# Mutating a nanobody against a Cohnella adhesin

The starting design is a 115-residue nanobody (VHH) that sits against its target mainly through CDR1 and CDR2. The target is an adhesin from Cohnella, possibly a single domain of it.

Target sequence: MKISDEAKVILTSALAENDCDCLRVISEAYCCGPELSFELNKRQAHDTATTINGIVVVMDAQTTSKAENITITTNDVGELVMEDAGPSCCS

Starting design: EVQLVESGGGLVQTGDSLRLSCAASGSISINAIMAWFRQAPGKQRELVARVRYLGEGKYADFAKVRFTISRDTAKQTVYLQMSSLRPEDTAVYYCAVFDDGDEYWGQGTQVTVSS

Computed backbone of the complex, before any changes:
Amino acid sequence: MKISDEAKVILTSALAENDCDCLRVISEAYCCGPELSFELNKRQAHDTATTINGIVVVMDAQTTSKAENITITTNDVGELVMEDAGPSCCS
Amino acid sequence: EVQLVESGGGLVQTGDSLRLSCAASGSISINAIMAWFRQAPGKQRELVARVRYLGEGKYADFAKVRFTISRDTAKQTVYLQMSSLRPEDTAVYYCAVFDDGDEYWGQGTQVTVSS
């Protein structure tokens, strides 16, 4: 997983504003496997976390390999977006 | 306290595109789910799409190809880009926000697709 410098700025501000300290990866079952989304949370005692470009990211071992293809960045208007280099099979 | 205002509906022809917008006033959680539903006359309200703070949107089967949900978190605004519209898409489209057990709904915006 990669986080751009622009995304880091937005995430750092959002975490502070919401009294949170981590980006939690949410894995949801979908038609052809897990789809990833993200929330701002407070880290729990048994969370497995890693630091990516200064952002504490919480994910379980089952999502780590899919997350390798994910880049969190900004679009042309400065909004956070998730880019997934992996294949999609929902069609 | 939270109020949702939809806009962008109207009368269009088969094959046209429309972009719906919904802005939330008041305070919603950063982790709130924003969604679009629709209800045709005499039918039950049905999900079109929903999206979290960041990540992939979830779509009903009829929407997967032709519709795209997106959001601007700074403006607390969710969008629905509808393409290749068909008469069966005629409905009132509702914005919804789900915030930690609370539900908020807009008044709806009418979309009418003529053949």

All structures and binding effects described here come from prediction rather than measurement. Residues are numbered sequentially along each chain, not by an antibody scheme.

In CDR1, I30 rests against target N18 and L40, while N31 touches target E39 and hydrogen-bonds to the L40 backbone. In CDR2, R52 forms salt bridges with target E28 and E39, and Y53 and L54 cover a hydrophobic patch that includes target F38, L40 and L80. Binder E56 lies near target E35 and D84, binder K58 and Y59 meet target Y30, and framework D72 is close to target E79. Each design is compared with the baseline, the best design so far.

## Design 1: N31F

Compared with the baseline, the binder carrying N31F shows a large loss of predicted affinity. The asparagine hydrogen-bonds to the backbone of target L40 and lies against E39. A phenylalanine side chain cannot make that bond, which may explain the loss, although the variant cannot be placed reliably on the target. N31 stays.

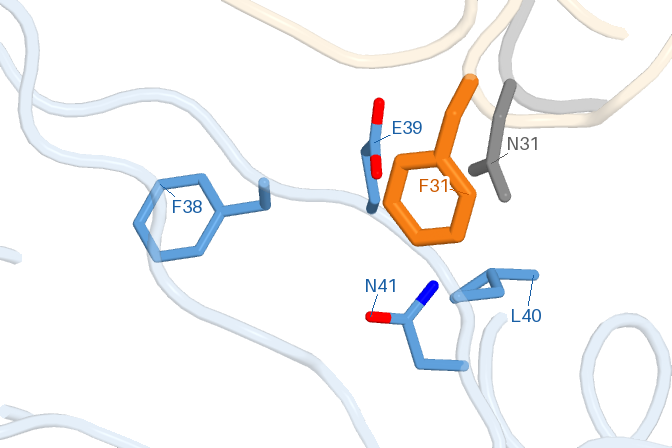
N31F laid onto the baseline pose near target E39 and L40, with the old side chain gray, the new one orange and target residues blue. These views use one predicted model apiece and draw its polar contacts as dashes; the text goes by what most predictions agree on, which may be fewer bonds.

## Design 2: L54Q

Scoring L54Q suggests much poorer binding. The leucine nestles among target F38, I72, L80, V81 and M82, and its backbone pairs with that of F38. No dependable pose emerges with glutamine, whose polar amide is probably a poor match for so greasy a site. The mutation is dropped.

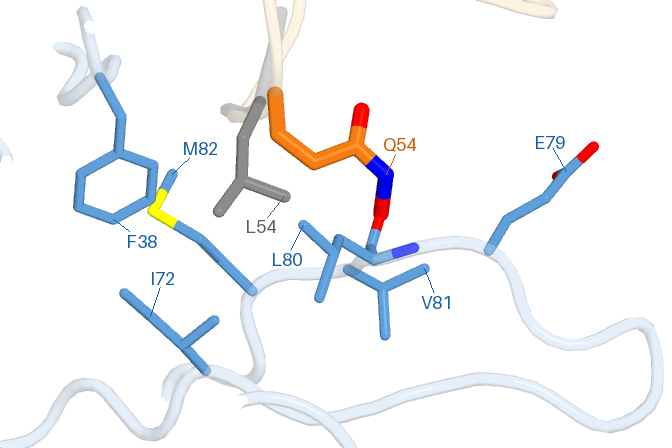
L54Q among target F38, I72, L80, V81 and M82.

## Design 3: Y53W

Y53W is expected to leave binding about as it is. Tryptophan keeps the tyrosine's contacts with target L40 and L80 and also reaches L11 and L23, while binder R52 loses touch with target I26. The site seems to accept a larger aromatic ring without rewarding it, and the baseline keeps Y53.

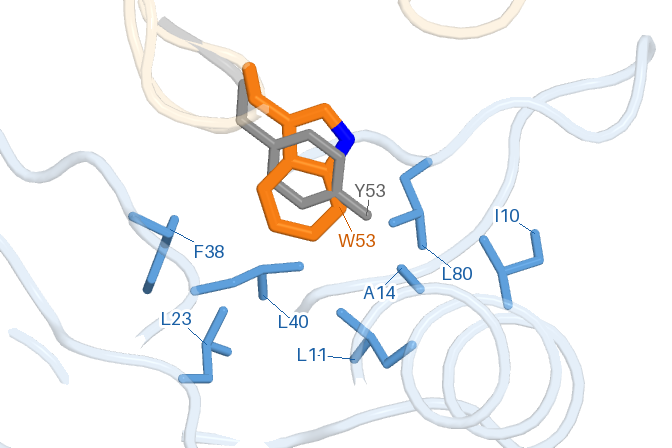
Y53W beside target L11, L23, L40 and L80.

## Design 4: G57F

Given G57F, the variant is expected to fall short of the baseline in binding. This CDR2 glycine has no lasting contact with the target, and the variant's placement is uncertain, so contacts do not explain the result. The loop may need glycine's flexibility or small size. G57 is retained.

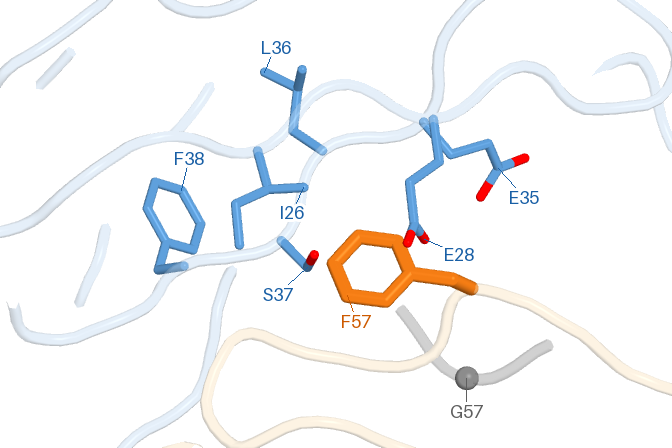
G57F laid onto the baseline pose, near target E35, L36, S37 and F38.

## Design 5: I30L

Relative to the baseline, the binder with I30L loses predicted affinity. Isoleucine leans on target N18 and L40, whereas leucine yields no trustworthy pose. The two have the same size and similar hydrophobicity, so the difference probably lies in shape: isoleucine branches closer to the backbone. The baseline is unchanged.

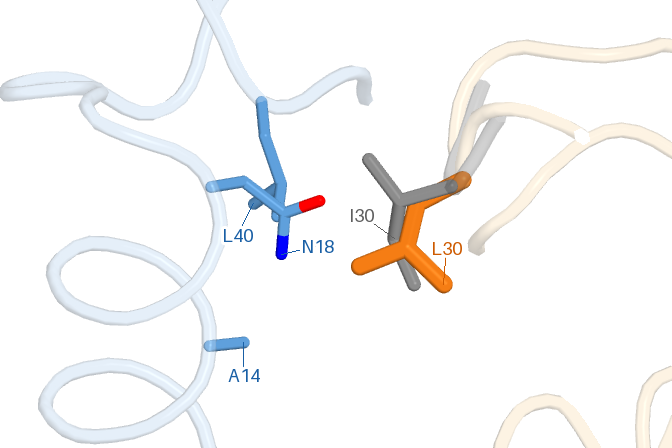
I30L next to target A14, N18 and L40.

## Design 6: E56D

Modelling E56D suggests essentially unchanged binding. The glutamate touches target E35 and M82, with its charge close to the like charges of E35 and D84. Aspartate keeps the M82 contact and hydrogen-bonds to the backbone of target L36 through both main chain and side chain. It still brings negative charge to an acidic surface, which may cancel the benefit. It is not carried forward.

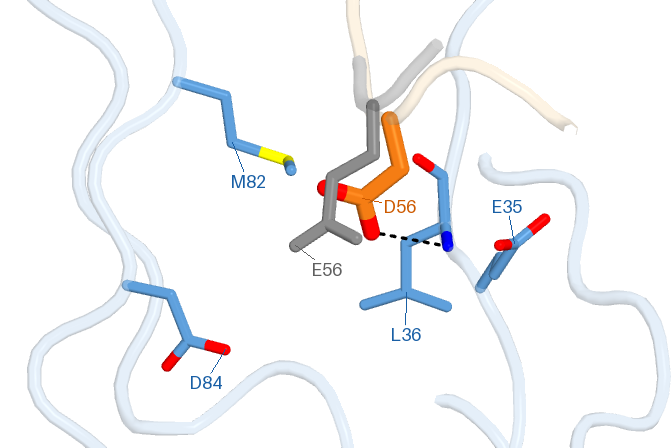
E56D with target E35, L36, M82 and D84.

## Design 7: R52I

R52I is expected to weaken binding greatly. Arginine bridges target E28 and E39 and lies against I26 and S37. Isoleucine is short and uncharged, so it can replace neither salt bridge, a likely reason why the variant finds no well-defined position on the target. R52 stays.

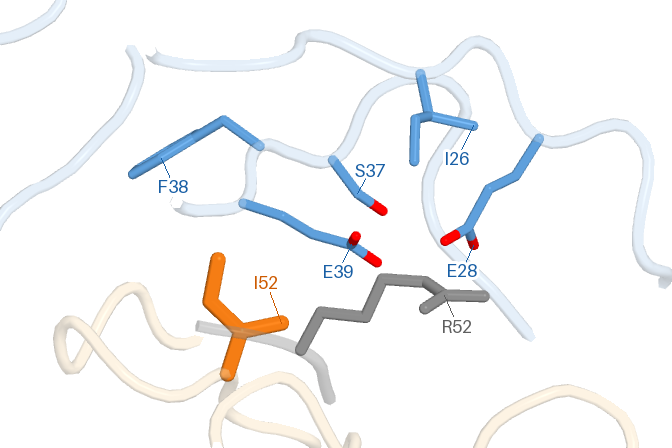
R52I facing target I26, E28, S37 and E39.

## Design 8: E56A

With E56A, the variant is expected to surpass the baseline in binding. Alanine still touches target E35 and gains a main-chain hydrogen bond with L36, while the repulsion from E35 and D84 disappears. Aspartate makes that same bond with no predicted gain, so removing the charge is the likelier cause. E56A becomes the baseline.

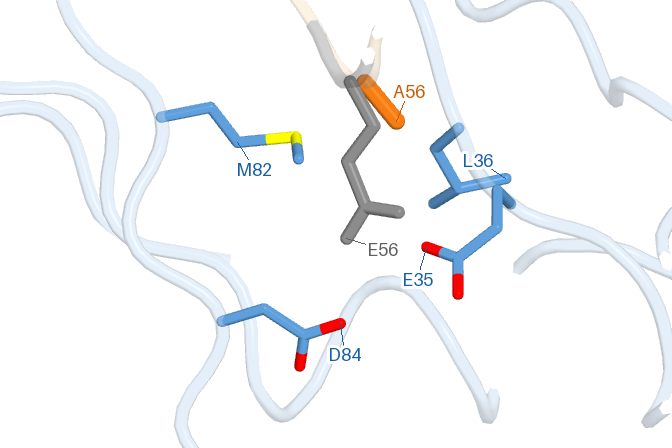
E56A with target E35, L36, M82 and D84.

## Design 9: I30H

Against the new baseline, the binder carrying I30H shows lower computed affinity. Histidine preserves the contacts with target N18 and L40 and adds hydrogen bonds to N18 and the L40 backbone, so the contacts alone do not account for the drop. Together with I30L, this hints that a compact, β-branched side chain suits the position. I30 is kept.

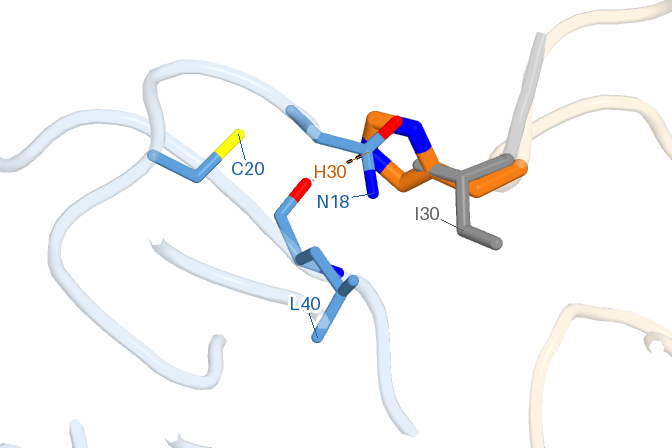
I30H next to target N18, C20 and L40.

## Design 10: Y59S

Scoring Y59S points to poorer binding. In the current baseline this CDR2 tyrosine only grazes target Y30, as does serine. The losses appear elsewhere: binder R52 gives up a hydrogen bond to target S37, and binder A56 no longer touches target E35. The ring may therefore help hold CDR2 in shape. The mutation is set aside.

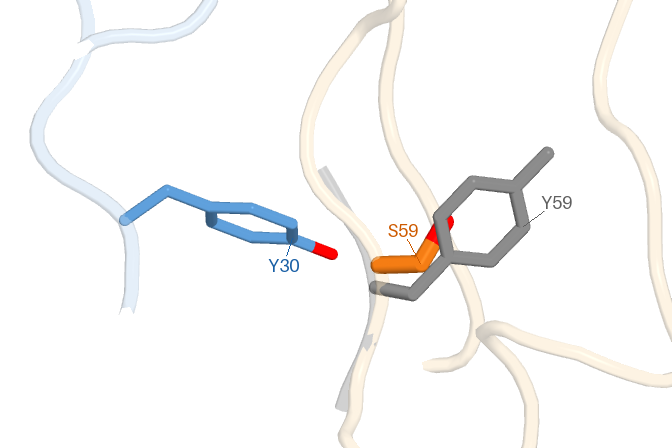
Y59S near target Y30.

## Design 11: D100G

D100G is predicted to make little difference to binding. Neither aspartate nor glycine at this CDR3 position keeps up any contact with the target. Removing a negative charge seems to offer nothing this far from the target's acidic residues, and D100 remains in the baseline.

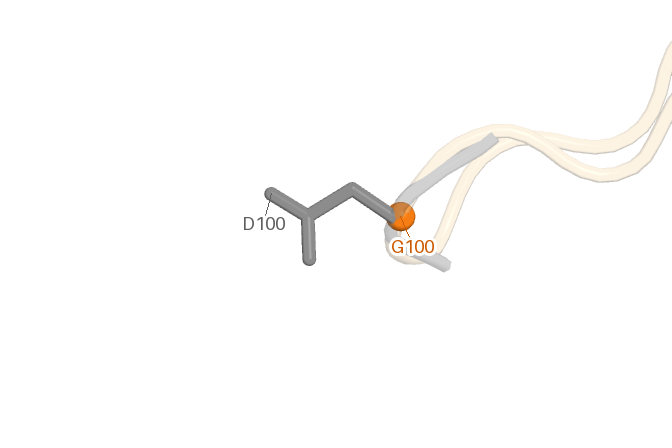
D100G, with no target residue close enough to be drawn.

## Design 12: N31R

Given N31R, the variant is expected to roughly equal the baseline in binding. Like asparagine, arginine lies against target E39 and hydrogen-bonds to the L40 backbone, but it adds no salt bridge. Set beside N31F, this suggests that a hydrogen-bond donor matters more here than size. The baseline keeps N31.

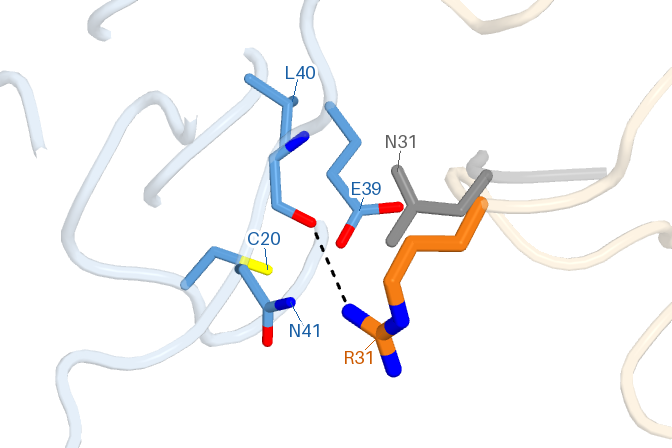
N31R beside target E39, L40 and N41.

## Design 13: R52I

Tried again, now alongside E56A, R52I shows a large loss of predicted affinity relative to the baseline. The mutation removes the salt bridges to target E28 and E39, along with the hydrogen bond to S37, and again leaves the pose uncertain. Relieving repulsion at binder position 56 apparently cannot compensate. R52 is retained.

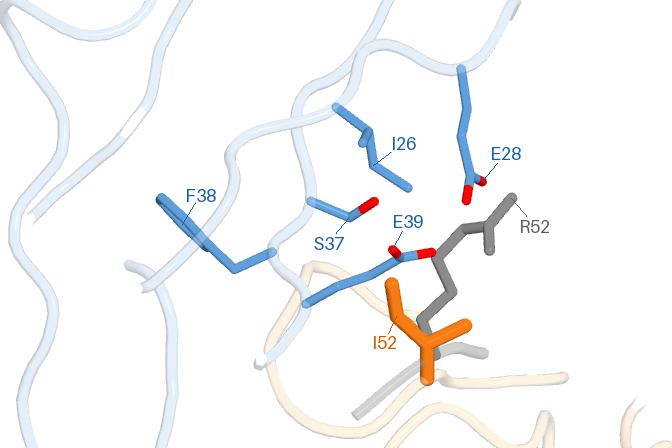
R52I with target I26, E28, S37 and E39.

## Design 14: G55L

Scoring G55L suggests better binding. Glycine only brushes target L36, S37, F38 and M82, whereas leucine settles against S37, F38 and L80, and the nanobody shifts on the target. Binder Y53 gains a hydrogen bond to target N18, and binder L54 gains contact with target A14 and a main-chain hydrogen bond with L80. In exchange, binder R52 loses its packing against target I26 and S37, and binder Y53 leaves target L80.

Fuller coverage of the hydrophobic patch plausibly helps, though its effect cannot be separated from that of the shift. The baseline is now G55L/E56A.

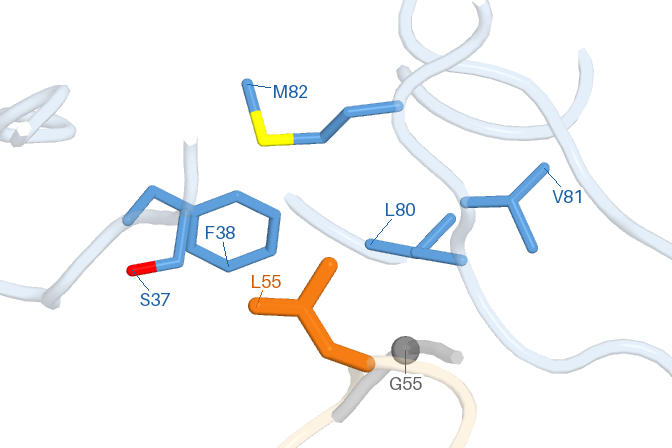
G55L with the old binder laid onto the new pose, near target S37, F38 and L80.

## Design 15: I30V

I30V is expected to leave binding much the same. In the shifted pose isoleucine rests only on target N18, and valine does likewise. This fits a preference for β-branching, although leucine and histidine were tried before the shift. I30V is not adopted.

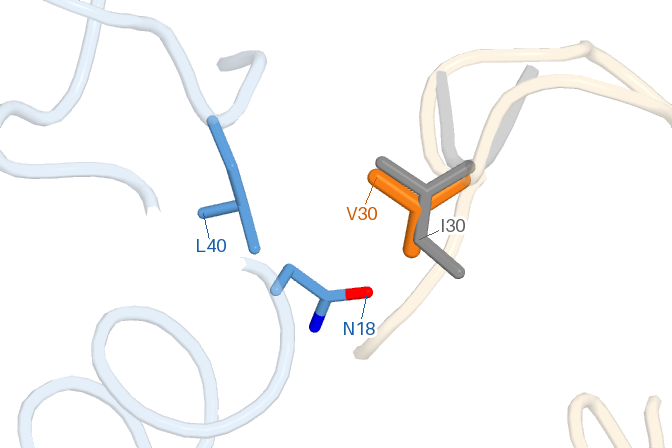
I30V next to target N18 and L40.

## Design 16: Y53D

With Y53D, the variant is expected to fall far short of the baseline in binding. Tyrosine covers target A14 and L40 and hydrogen-bonds to N18, while aspartate holds no stable contact. Binder L54 picks up target L40, apparently too little to compensate. Since tryptophan is tolerated in the earlier pose, the likely cost is trading a broad ring for a small acid. Y53 stays.

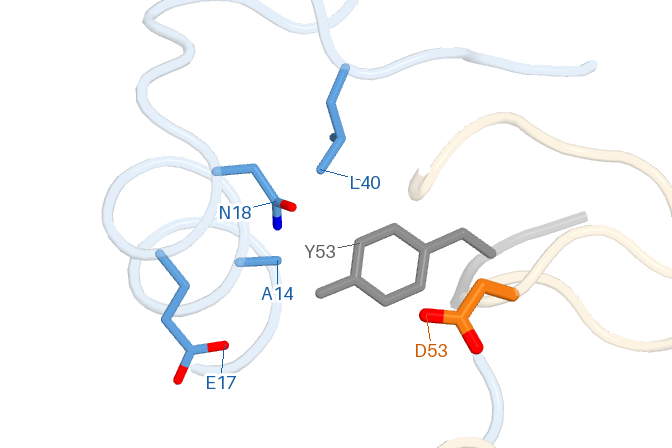
Y53D near target A14, E17, N18 and L40.

## The final design

The best design overall is G55L/E56A. It is predicted to bind far better than the starting design, and its interface is modelled with confidence.

Final sequence: EVQLVESGGGLVQTGDSLRLSCAASGSISINAIMAWFRQAPGKQRELVARVRYLLAGKYADFAKVRFTISRDTAKQTVYLQMSSLRPEDTAVYYCAVFDDGDEYWGQGTQVTVSS

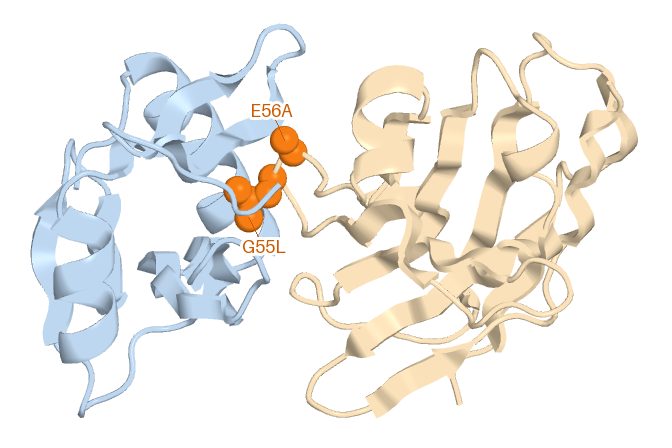
The whole final complex, with the target pale blue, the binder pale orange and the G55L and E56A side chains as orange spheres.

## What this target wants from a binder

The predictions favor a hydrophobic CDR2 tip flanked by positive charge. Binder L54 and L55 cover target F38 and L80, and an aromatic residue at 53 lies over target L40. The backbones of binder L54 and A56 both pair with that of target L80. Beside this patch, binder R52 bridges target E28 and E39. Binder R50 and K58 add salt bridges to target E28 and E35 respectively, though no mutation tests their worth. Binder position 56 does best with small, neutral alanine.

In CDR1, the predictions favor a β-branched residue at 30 and a side chain at 31 that can donate a hydrogen bond to the target L40 backbone. Binder G57 and Y59 appear worth keeping despite little direct contact. The changes to avoid are removing the arginine at 52, placing an acid at 53 or 56, making 54 polar, and putting a nonpolar ring at 31.